Interviewer: The target is the phage ABA sandwich domain-containing protein.

Target sequence: MIHLIDRLHDAKETLAPVQSRYRVVFEDPAHPDVPACVLVPDPNWLACALAGGILPPVETYIRDREIEERFMAEHPGETFRWSEHGGASHPYADPIPAMTEEEAIEYLIQKDIPPRVWRDYRGNRCILRIVPVELVPSDRSFRNAWRVAQDIEEEMAA

Starting minibinder: QYTRRIEITLEARRSEDDPDYYEVTVTVTYYFDDDPDYYYTKEIVLLVPGGGDDPLDVFNDEFFEDLEYILEYTLLSSEIV

The predicted pose of the binder on its target:
């Protein structure tokens, strides 16, 4: 097995950065006074995700008991360590195969957005959206008032 | 405007599974909008070659150069704007 550090070293030498066509906009229901957040994928990270054979399974980052238990059940006989902050640390996990850009965005949501936002989206789709970069306003004059639209069909009809 | 502060914590120990390696835990805590209660934490464990007596010897110039890649490519894989 080639360890993550060596795979990343090779990726830096061989891969060109890839700009995402998408942004993720979201609100955190635990902090209703905070305006909508806009997540921008890192171009070097995205290059790794699209190439495949580099990134670990997304479960190595997630702090959620049900996800952790499922991951451990799918990797029987492997040694796991729990950090004091949760999550399954697995330094020997095999790299995942190449992802489409859309799959890479889903990976990034699970890794970089608090679980209370993306786990809840199944029952509350109005607080997280994957949007083309062109839909994010370039004028930030009213940044503190930004909100995620609650009705996608009505928003798109505008 | 909306700001994010990042704290990075490093911990090293000898690997129990492979004596030629140190296990380095890299923990990132993201804070949002200056609220000390609005944060979450991610971590990853790295296997770093080394066989010295003191795990802290892993924190040399070569390691910190590699850490830049690790942070960019795994833990800090996005920016919130």
């Amino acid at each position: 097995m080639i360890h993550l550090i060596d795979r990343l070293h090779d990726a830096k030498e061989t891969l060109a950065p890839v700009q995402s066509r998408y942004r993720v906009v979201f609100e955190d229901p635990a902090h209703p006074d905070v305006p909508a957040c806009v997540l921008v994928p890192d171009p070097n990270w995205l290059a790794c995700a699209l190439a495949g054979g580099i990134l670990p399974p997304v479960e190595t980052y997630i702090r959620d008991r049900e996800i952790e238990e499922r991951f451990m059940a799918e990797h029987p006989g492997e040694t796991f360590r729990w950090s004091e902050h949760g999550g399954a640390s697995h330094p020997y996990a095999d790299p995942i195969p190449a992802m489409t850009e859309e799959e890479a965005i889903e990976y990034l949501i699970q890794k970089d957005i608090p679980p209370r936002v993306w786990r809840d989206y199944r029952g509350n789709r109005c607080i997280l959206r994957i949007v083309p970069v062109e839909l994010v306003p370039s004028d930030r004059s009213f940044r503190n008032a930004w909100r995620v639209a609650q009705d996608i069909e009505e928003e798109m009809a505008a | 405007q909306y700001t994010r502060r990042i704290e990075i914590t490093l911990e090293a120990r000898r690997s129990e599974d492979d004596p030629d390696y140190y296990e380095v835990t890299v923990t990132v805590t993201y804070y949002f909008d200056d609220d000390p209660d609005y944060y979450y934490t991610k971590e990853i464990v790295l296997l770093v070659p080394g066989g010295g007596d003191d795990p802290l010897d892993v924190f040399n110039d070569e390691f910190f150069e590699d850490l830049e890649y690790i942070l960019e490519y795994t833990l800090l894989s996005s920016e919130i704007v």

Designer: Every structure and outcome here is a computed prediction, with no binding measured.

Interviewer: The first variant combines D18E, Y21F, L46M and L75S. Binder Y21 touches target H3, and helical L75 touches target Y61. Which direction does binding move?

Designer: Sharply downward, in the prediction. No reliable pose emerges. Losing leucine's nonpolar contact with the target ring may contribute.

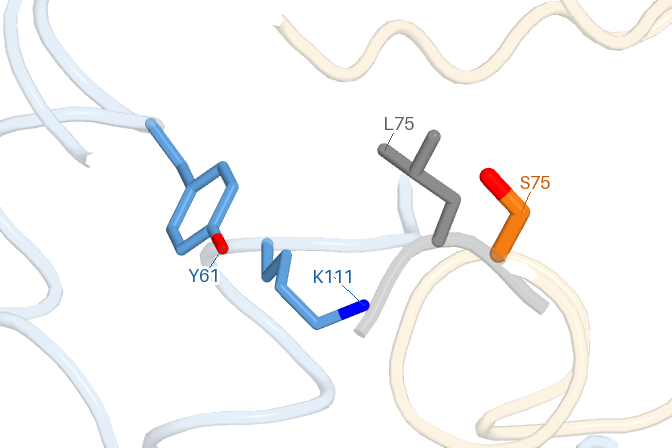
L75S beside target Y61 and K111, with the old side chain gray, the new one orange and target residues blue. These views use one predicted model apiece and draw its polar contacts as dashes; the description keeps to bonds found in a majority of the models.

Interviewer: Binder Y40 rests on target I113 and P114, L47 touches target P91, and S78 hydrogen-bonds to target D112. Tell me what Y40L, T41L, L47S and S78Y do to affinity.

Designer: They lower predicted affinity. The pose is uncertain, so I cannot single out a cause.

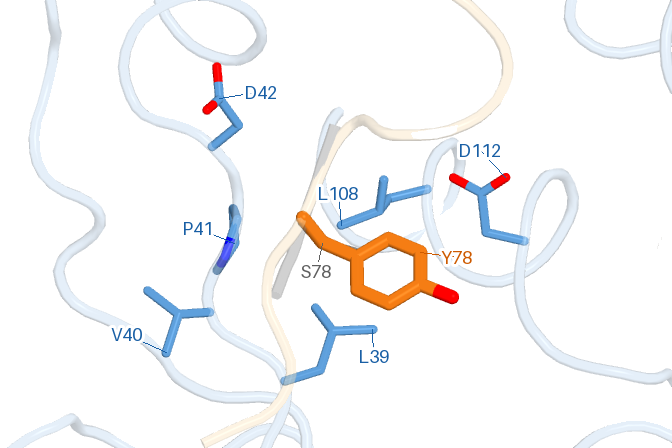
S78Y near target L39, L108 and D112.

Interviewer: Binder D17 and L47 touch target Y92, and I80 touches target C37. Is my colleague right that S15D, D17L, L47K and I80L weaken binding?

Designer: No, predicted binding is comparable, and the reference stays. Binder L17 loses its contact, but K47 still reaches target Y92 and L80 finds target F26 and L39, perhaps compensating.

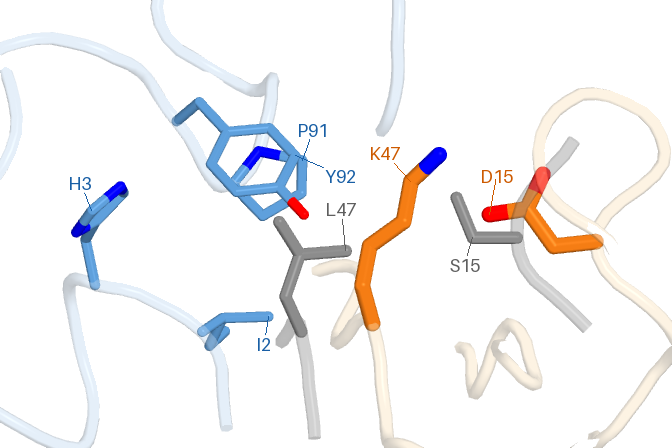
L47K and S15D near target H3, P91 and Y92.

Interviewer: Binder Y73 lies against target L8, K12, N44 and C48. Where does binding go with L47P, Y73F and S78I?

Designer: Downward, as modelled, with no dependable pose. Proline may disrupt the binder's third strand, though its effect isn't isolated.

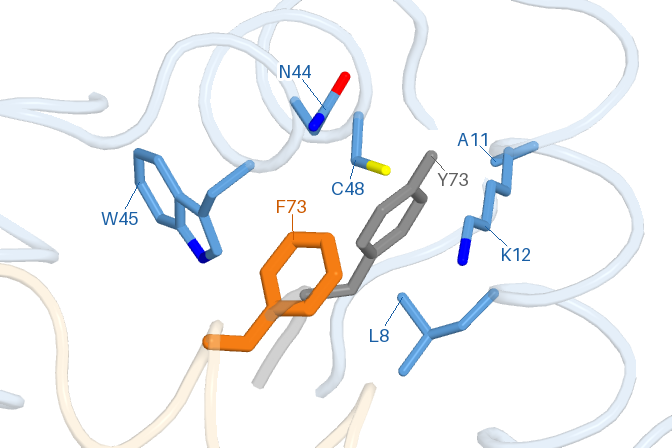
Y73F among target L8, K12, N44 and C48.

Interviewer: In the binder's tail, E79 pairs backbones with target V40, while L46 and L76 lack steady contacts. What do L46Y, L76N, S78D and E79L do to affinity?

Designer: They are predicted to lower it. The binder cannot be placed reliably, so contacts offer no explanation.

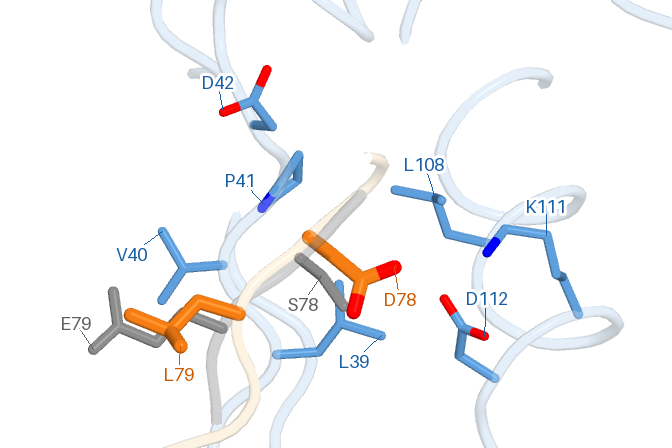
S78D and E79L near target L39, V40 and D112.

Interviewer: Binder I44 and L75 touch target Y61, and E72 hydrogen-bonds to target N44. My colleague expects poorer binding from Y40Q, I44W, E72K and L75E. Do you?

Designer: Yes, the prediction agrees. The pose is unresolved, but added bulk and charge around target Y61 could be unfavorable.

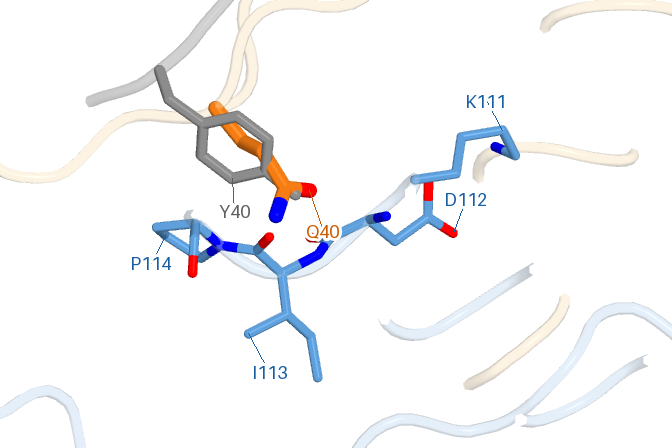
Y40Q laid onto the earlier pose, near target D112, I113 and P114.

Interviewer: Binder Y69 touches target H9 and K12, and S77 hydrogen-bonds to target K111 and D112. Which way do D17N, D37E, Y69E and S77T move binding?

Designer: Nowhere; predicted binding stays about flat. Binder T77 retains a hydroxyl and those bonds. E69 forms a salt bridge with target K12, without evident net benefit.

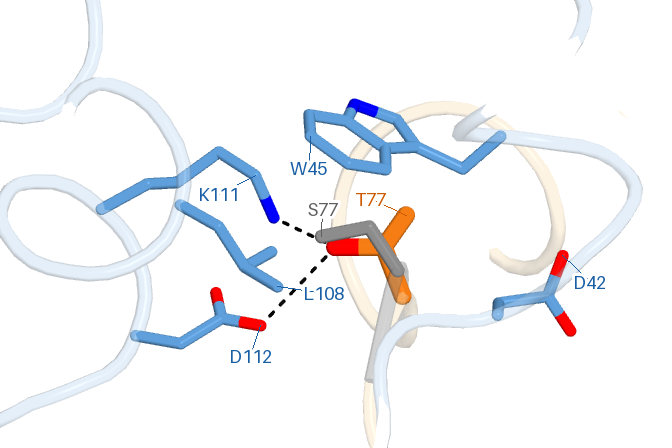
S77T beside target W45, K111 and D112.

Interviewer: Binder Y2 touches target V34 and C37, and V81 touches target V38 and V40. Tell me how Y2E, S77E, S78R and V81Y affect affinity.

Designer: They lower computed affinity and leave the pose uncertain. Two long, charged side chains replacing serines may fit the tail's site poorly.

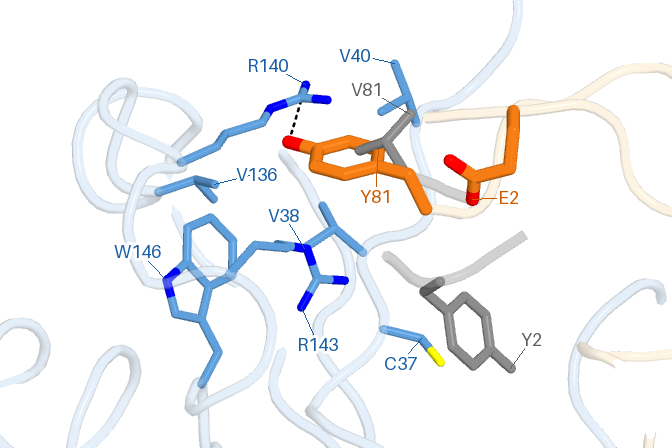
V81Y and Y2E near target C37, V38 and V40.

Interviewer: Binder K42 forms a salt bridge with target D112. Do K42Y, E43K, S78D and V81Q weaken binding, as my colleague suspects?

Designer: No, modelled binding is comparable. Binder Y42 lies against target Y61 and K111, possibly offsetting the lost bridge and repulsion between binder D78 and target D112.

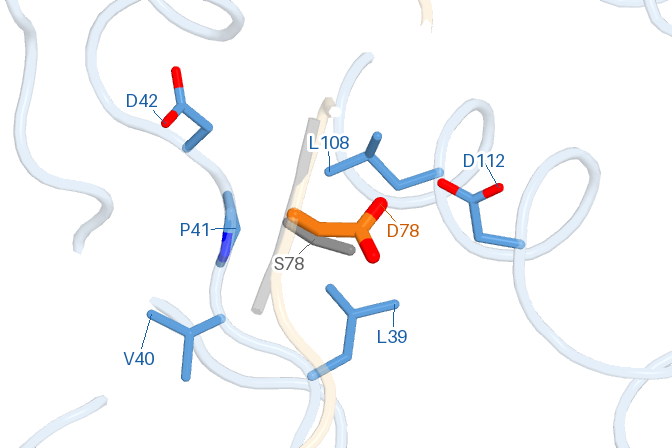
S78D near target L39 and D112.

Interviewer: Still from the starting design, take Y69L, S78Q and E79Y. The old residues touch target H9 and K12; L39, L108 and D112; and V40, respectively. Which direction does binding move?

Designer: Upward in the prediction, making this the reference. Binder L69 adds target L8, and Y79 rests on target V40 while keeping the backbone bond. This nonpolar contact may outweigh the hydrogen bond lost at position 78.

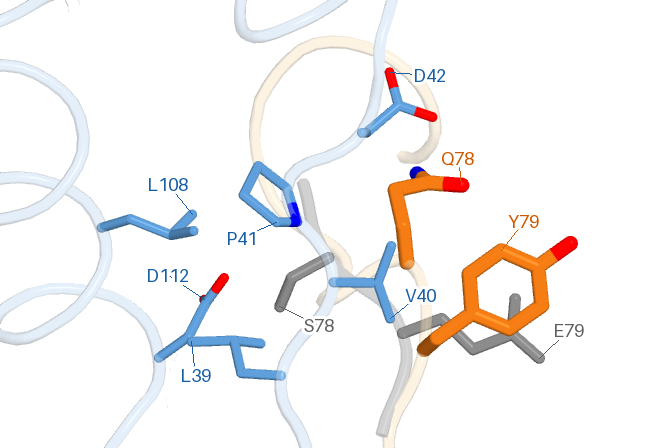
S78Q and E79Y near target V40, D42 and D112.

Interviewer: Binder Y40 covers target D112 through P115, K42 pairs with target D112, and I44 touches target T60 and Y61. What do Y40A, K42H, I44T and L69H do to affinity?

Designer: They greatly lower predicted affinity. Binder H42 hydrogen-bonds to target D112, but A40 covers less, T44 disengages and H69 loses target L8. Reduced hydrophobic contact is a plausible cause.

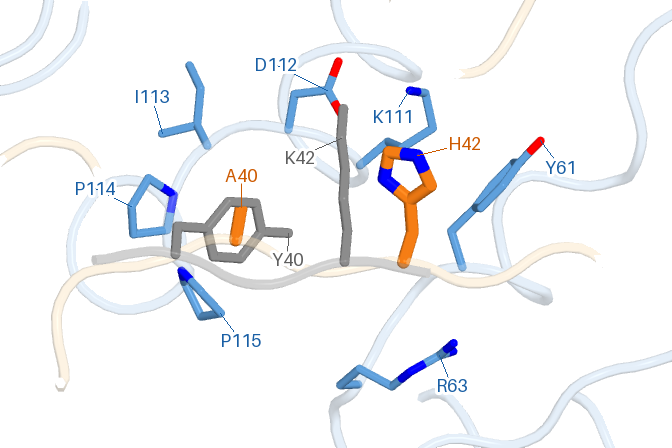
Y40A and K42H near target K111, D112 and P114.

Interviewer: Binder E43 makes a salt bridge with target R63, and V45 touches target P91. My colleague thinks E43K, V45F and Y79D bind more poorly. Is that true?

Designer: Yes, far more poorly, as modelled. The pose shifts, with binder K43 pairing with target E68 and F45 meeting target W82 and A88. Binder D79 keeps only its backbone bond to target V40. E43K appeared in a neutral variant earlier, so charge reversal alone may not explain this.

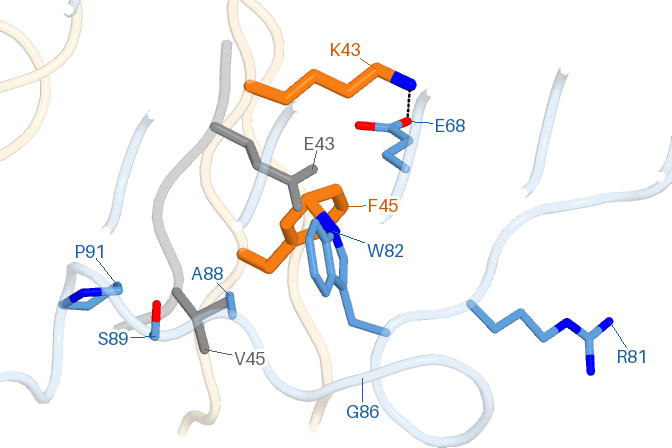
E43K and V45F near target E68, W82 and A88.

Interviewer: Binder Y38 touches target D28, H31 and V34, and E72 bonds to target N44. Where does binding go with E11D, Y38R, E72R and Y79R?

Designer: Downward, by prediction. Binder R38 retains only target H31, and R72 loses the hydrogen bond. Those losses may matter, since R79 preserves its contacts.

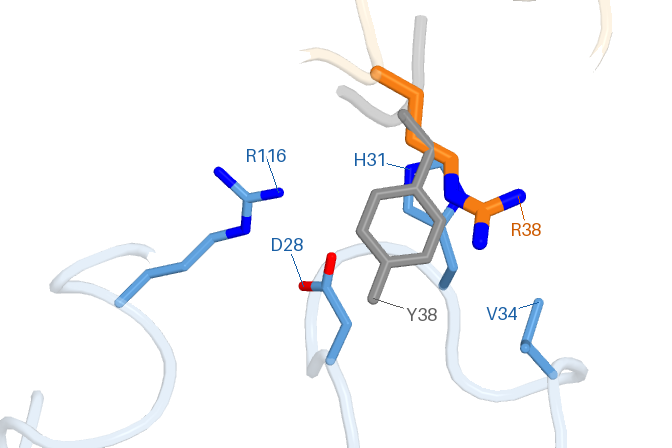
Y38R near target D28, H31 and V34.

Interviewer: Binder T74 touches target L8 and Y61, and V81 pairs backbones with target V38. Tell me what F32Y, V45T, T74V and V81L do to affinity.

Designer: They raise predicted affinity, and this becomes the reference. The substituted residues lose contacts overall, though V74 keeps target Y61. However, the binder shifts, pairing its T41 backbone with target R63 and bringing L46 onto target I5. The gain may come from that repositioning.

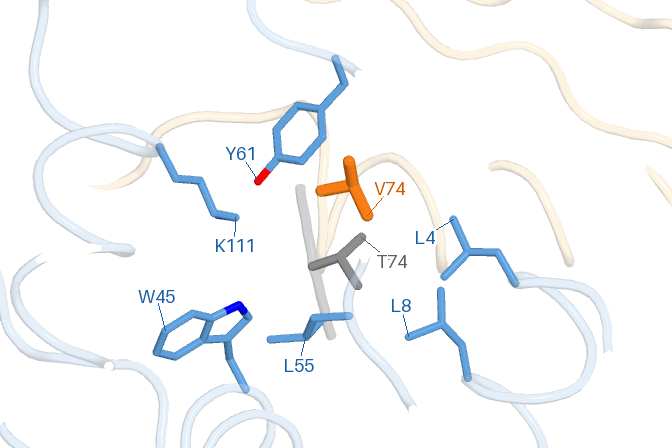
T74V near target L8, Y61 and K111.

Interviewer: Now binder Y38 touches target R116, L46 touches target I5, and Y79 touches target F26, C37 and L39. My colleague expects D35N, Y38Q, L46N and Y79R to weaken binding. Your opinion?

Designer: Your colleague is right, and the predicted drop is large. No trustworthy pose remains. Polar replacements probably suit those nonpolar patches poorly.

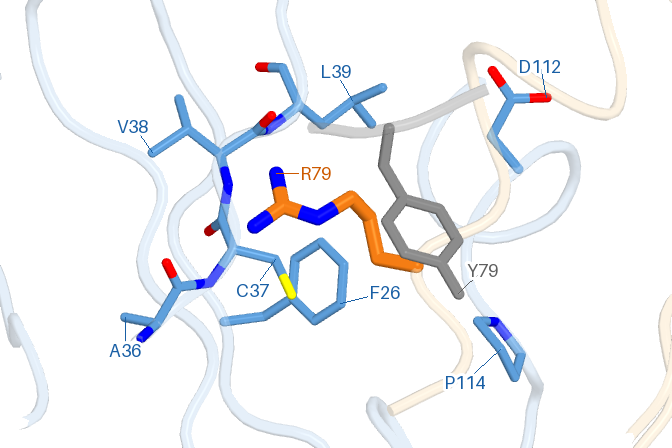
Y79R laid onto the earlier pose, near target F26, C37 and L39.

Interviewer: Binder K42 touches target Y61 and I62, E43 bonds to target R63 and S83, and I70 touches target L4 and I5. Which way with K42R, E43F, I70P and Y79L?

Designer: Steeply downward in predicted binding, without a settled pose. Proline may distort the binder's helix, and phenylalanine cannot make glutamate's polar side-chain bonds.

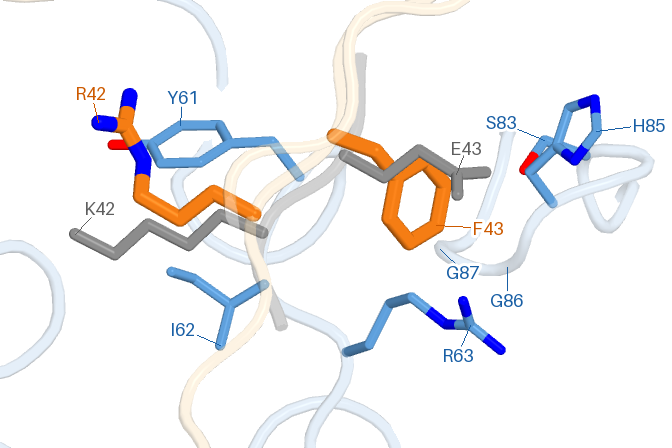
K42R and E43F laid onto the earlier pose, near target Y61, R63 and S83.

Interviewer: Binder Y40 touches target P114 and P115, and I80 pairs backbones with target V38. What do Y40L, I44V, L46I and I80E do to affinity?

Designer: They raise computed affinity, giving a new reference. Binder L40 touches target D112 and P114. E80 keeps its backbone bond and gains a salt bridge to target R140, while binder D35 gains one to target R116. These charge pairs may explain the improvement.

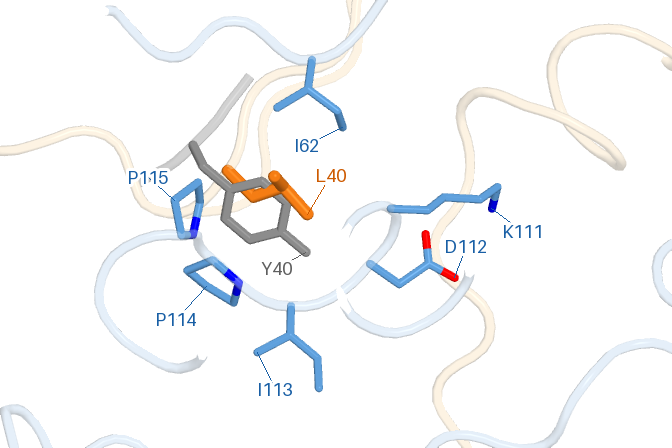
Y40L near target D112 and P114, with the old binder laid onto the new pose.

Interviewer: Binder E43 pairs backbones with target Y61, L69 touches target L8 and H9, and E72 sits near target D42. Is my colleague right that L40K, E43Y, L69Y and E72Y weaken binding?

Designer: Yes, predicted binding is much weaker. The tyrosines gain contacts, but binder Y43 loses the backbone pairing, K40 leaves target P114, and D35 releases target H31. The lost interactions may matter more.

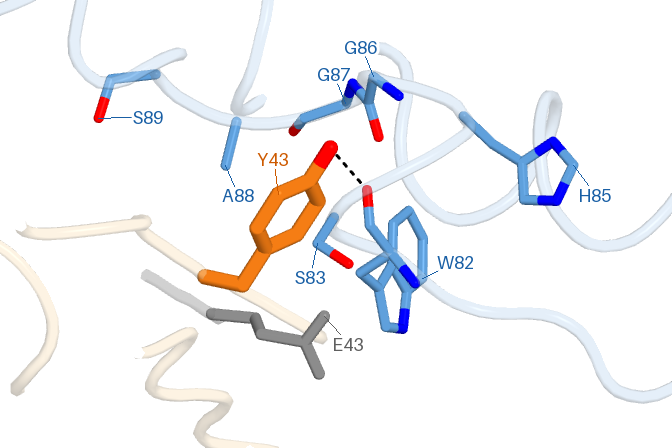
E43Y near target W82, S83 and G87.

Interviewer: Which design is best overall?

Designer: The one carrying F32Y, Y40L, I44V, V45T, L46I, Y69L, T74V, S78Q, E79Y, I80E and V81L. It is predicted to bind far better than the start, with a confidently modelled interface.

Its sequence: QYTRRIEITLEARRSEDDPDYYEVTVTVTYYYDDDPDYYLTKEVTILVPGGGDDPLDVFNDEFFEDLELILEYVLLSQYEL

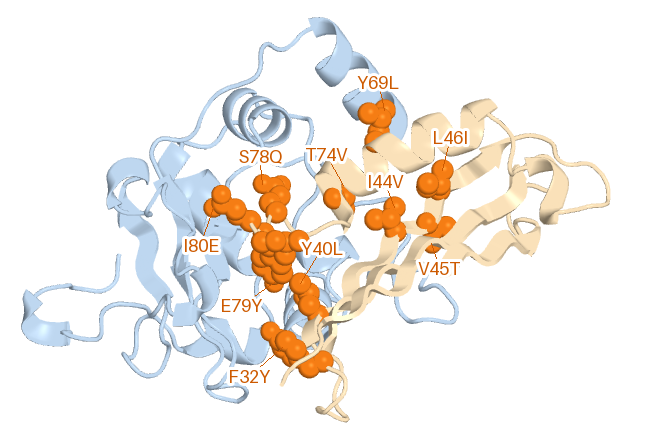
The final complex, with the target pale blue, the binder pale orange and substituted side chains as orange spheres.

Interviewer: What does this target want from a binder?

Designer: The predictions favor backbone pairing in two places: binder 41 and 43 with target R63 and Y61, and binder 78 and 80 with target V40 and V38. They also favor nonpolar or aromatic side chains on the helix, with L69, I70 and Y73 covering target L4, I5 and L8, and V74 meeting target Y61. Likewise, binder L40 suits target P114, and Y79 suits target F26 and L39.

Charges appear useful where they have partners: binder D35, K42 and E80 pair with target R116, D112 and R140, while binder E43 hydrogen-bonds to target S83.

The predictions argue against proline in the contacting helix or strand, charge on nonpolar patches, and aromatics at binder 43. Because substitutions came in groups, each individual preference remains an inference.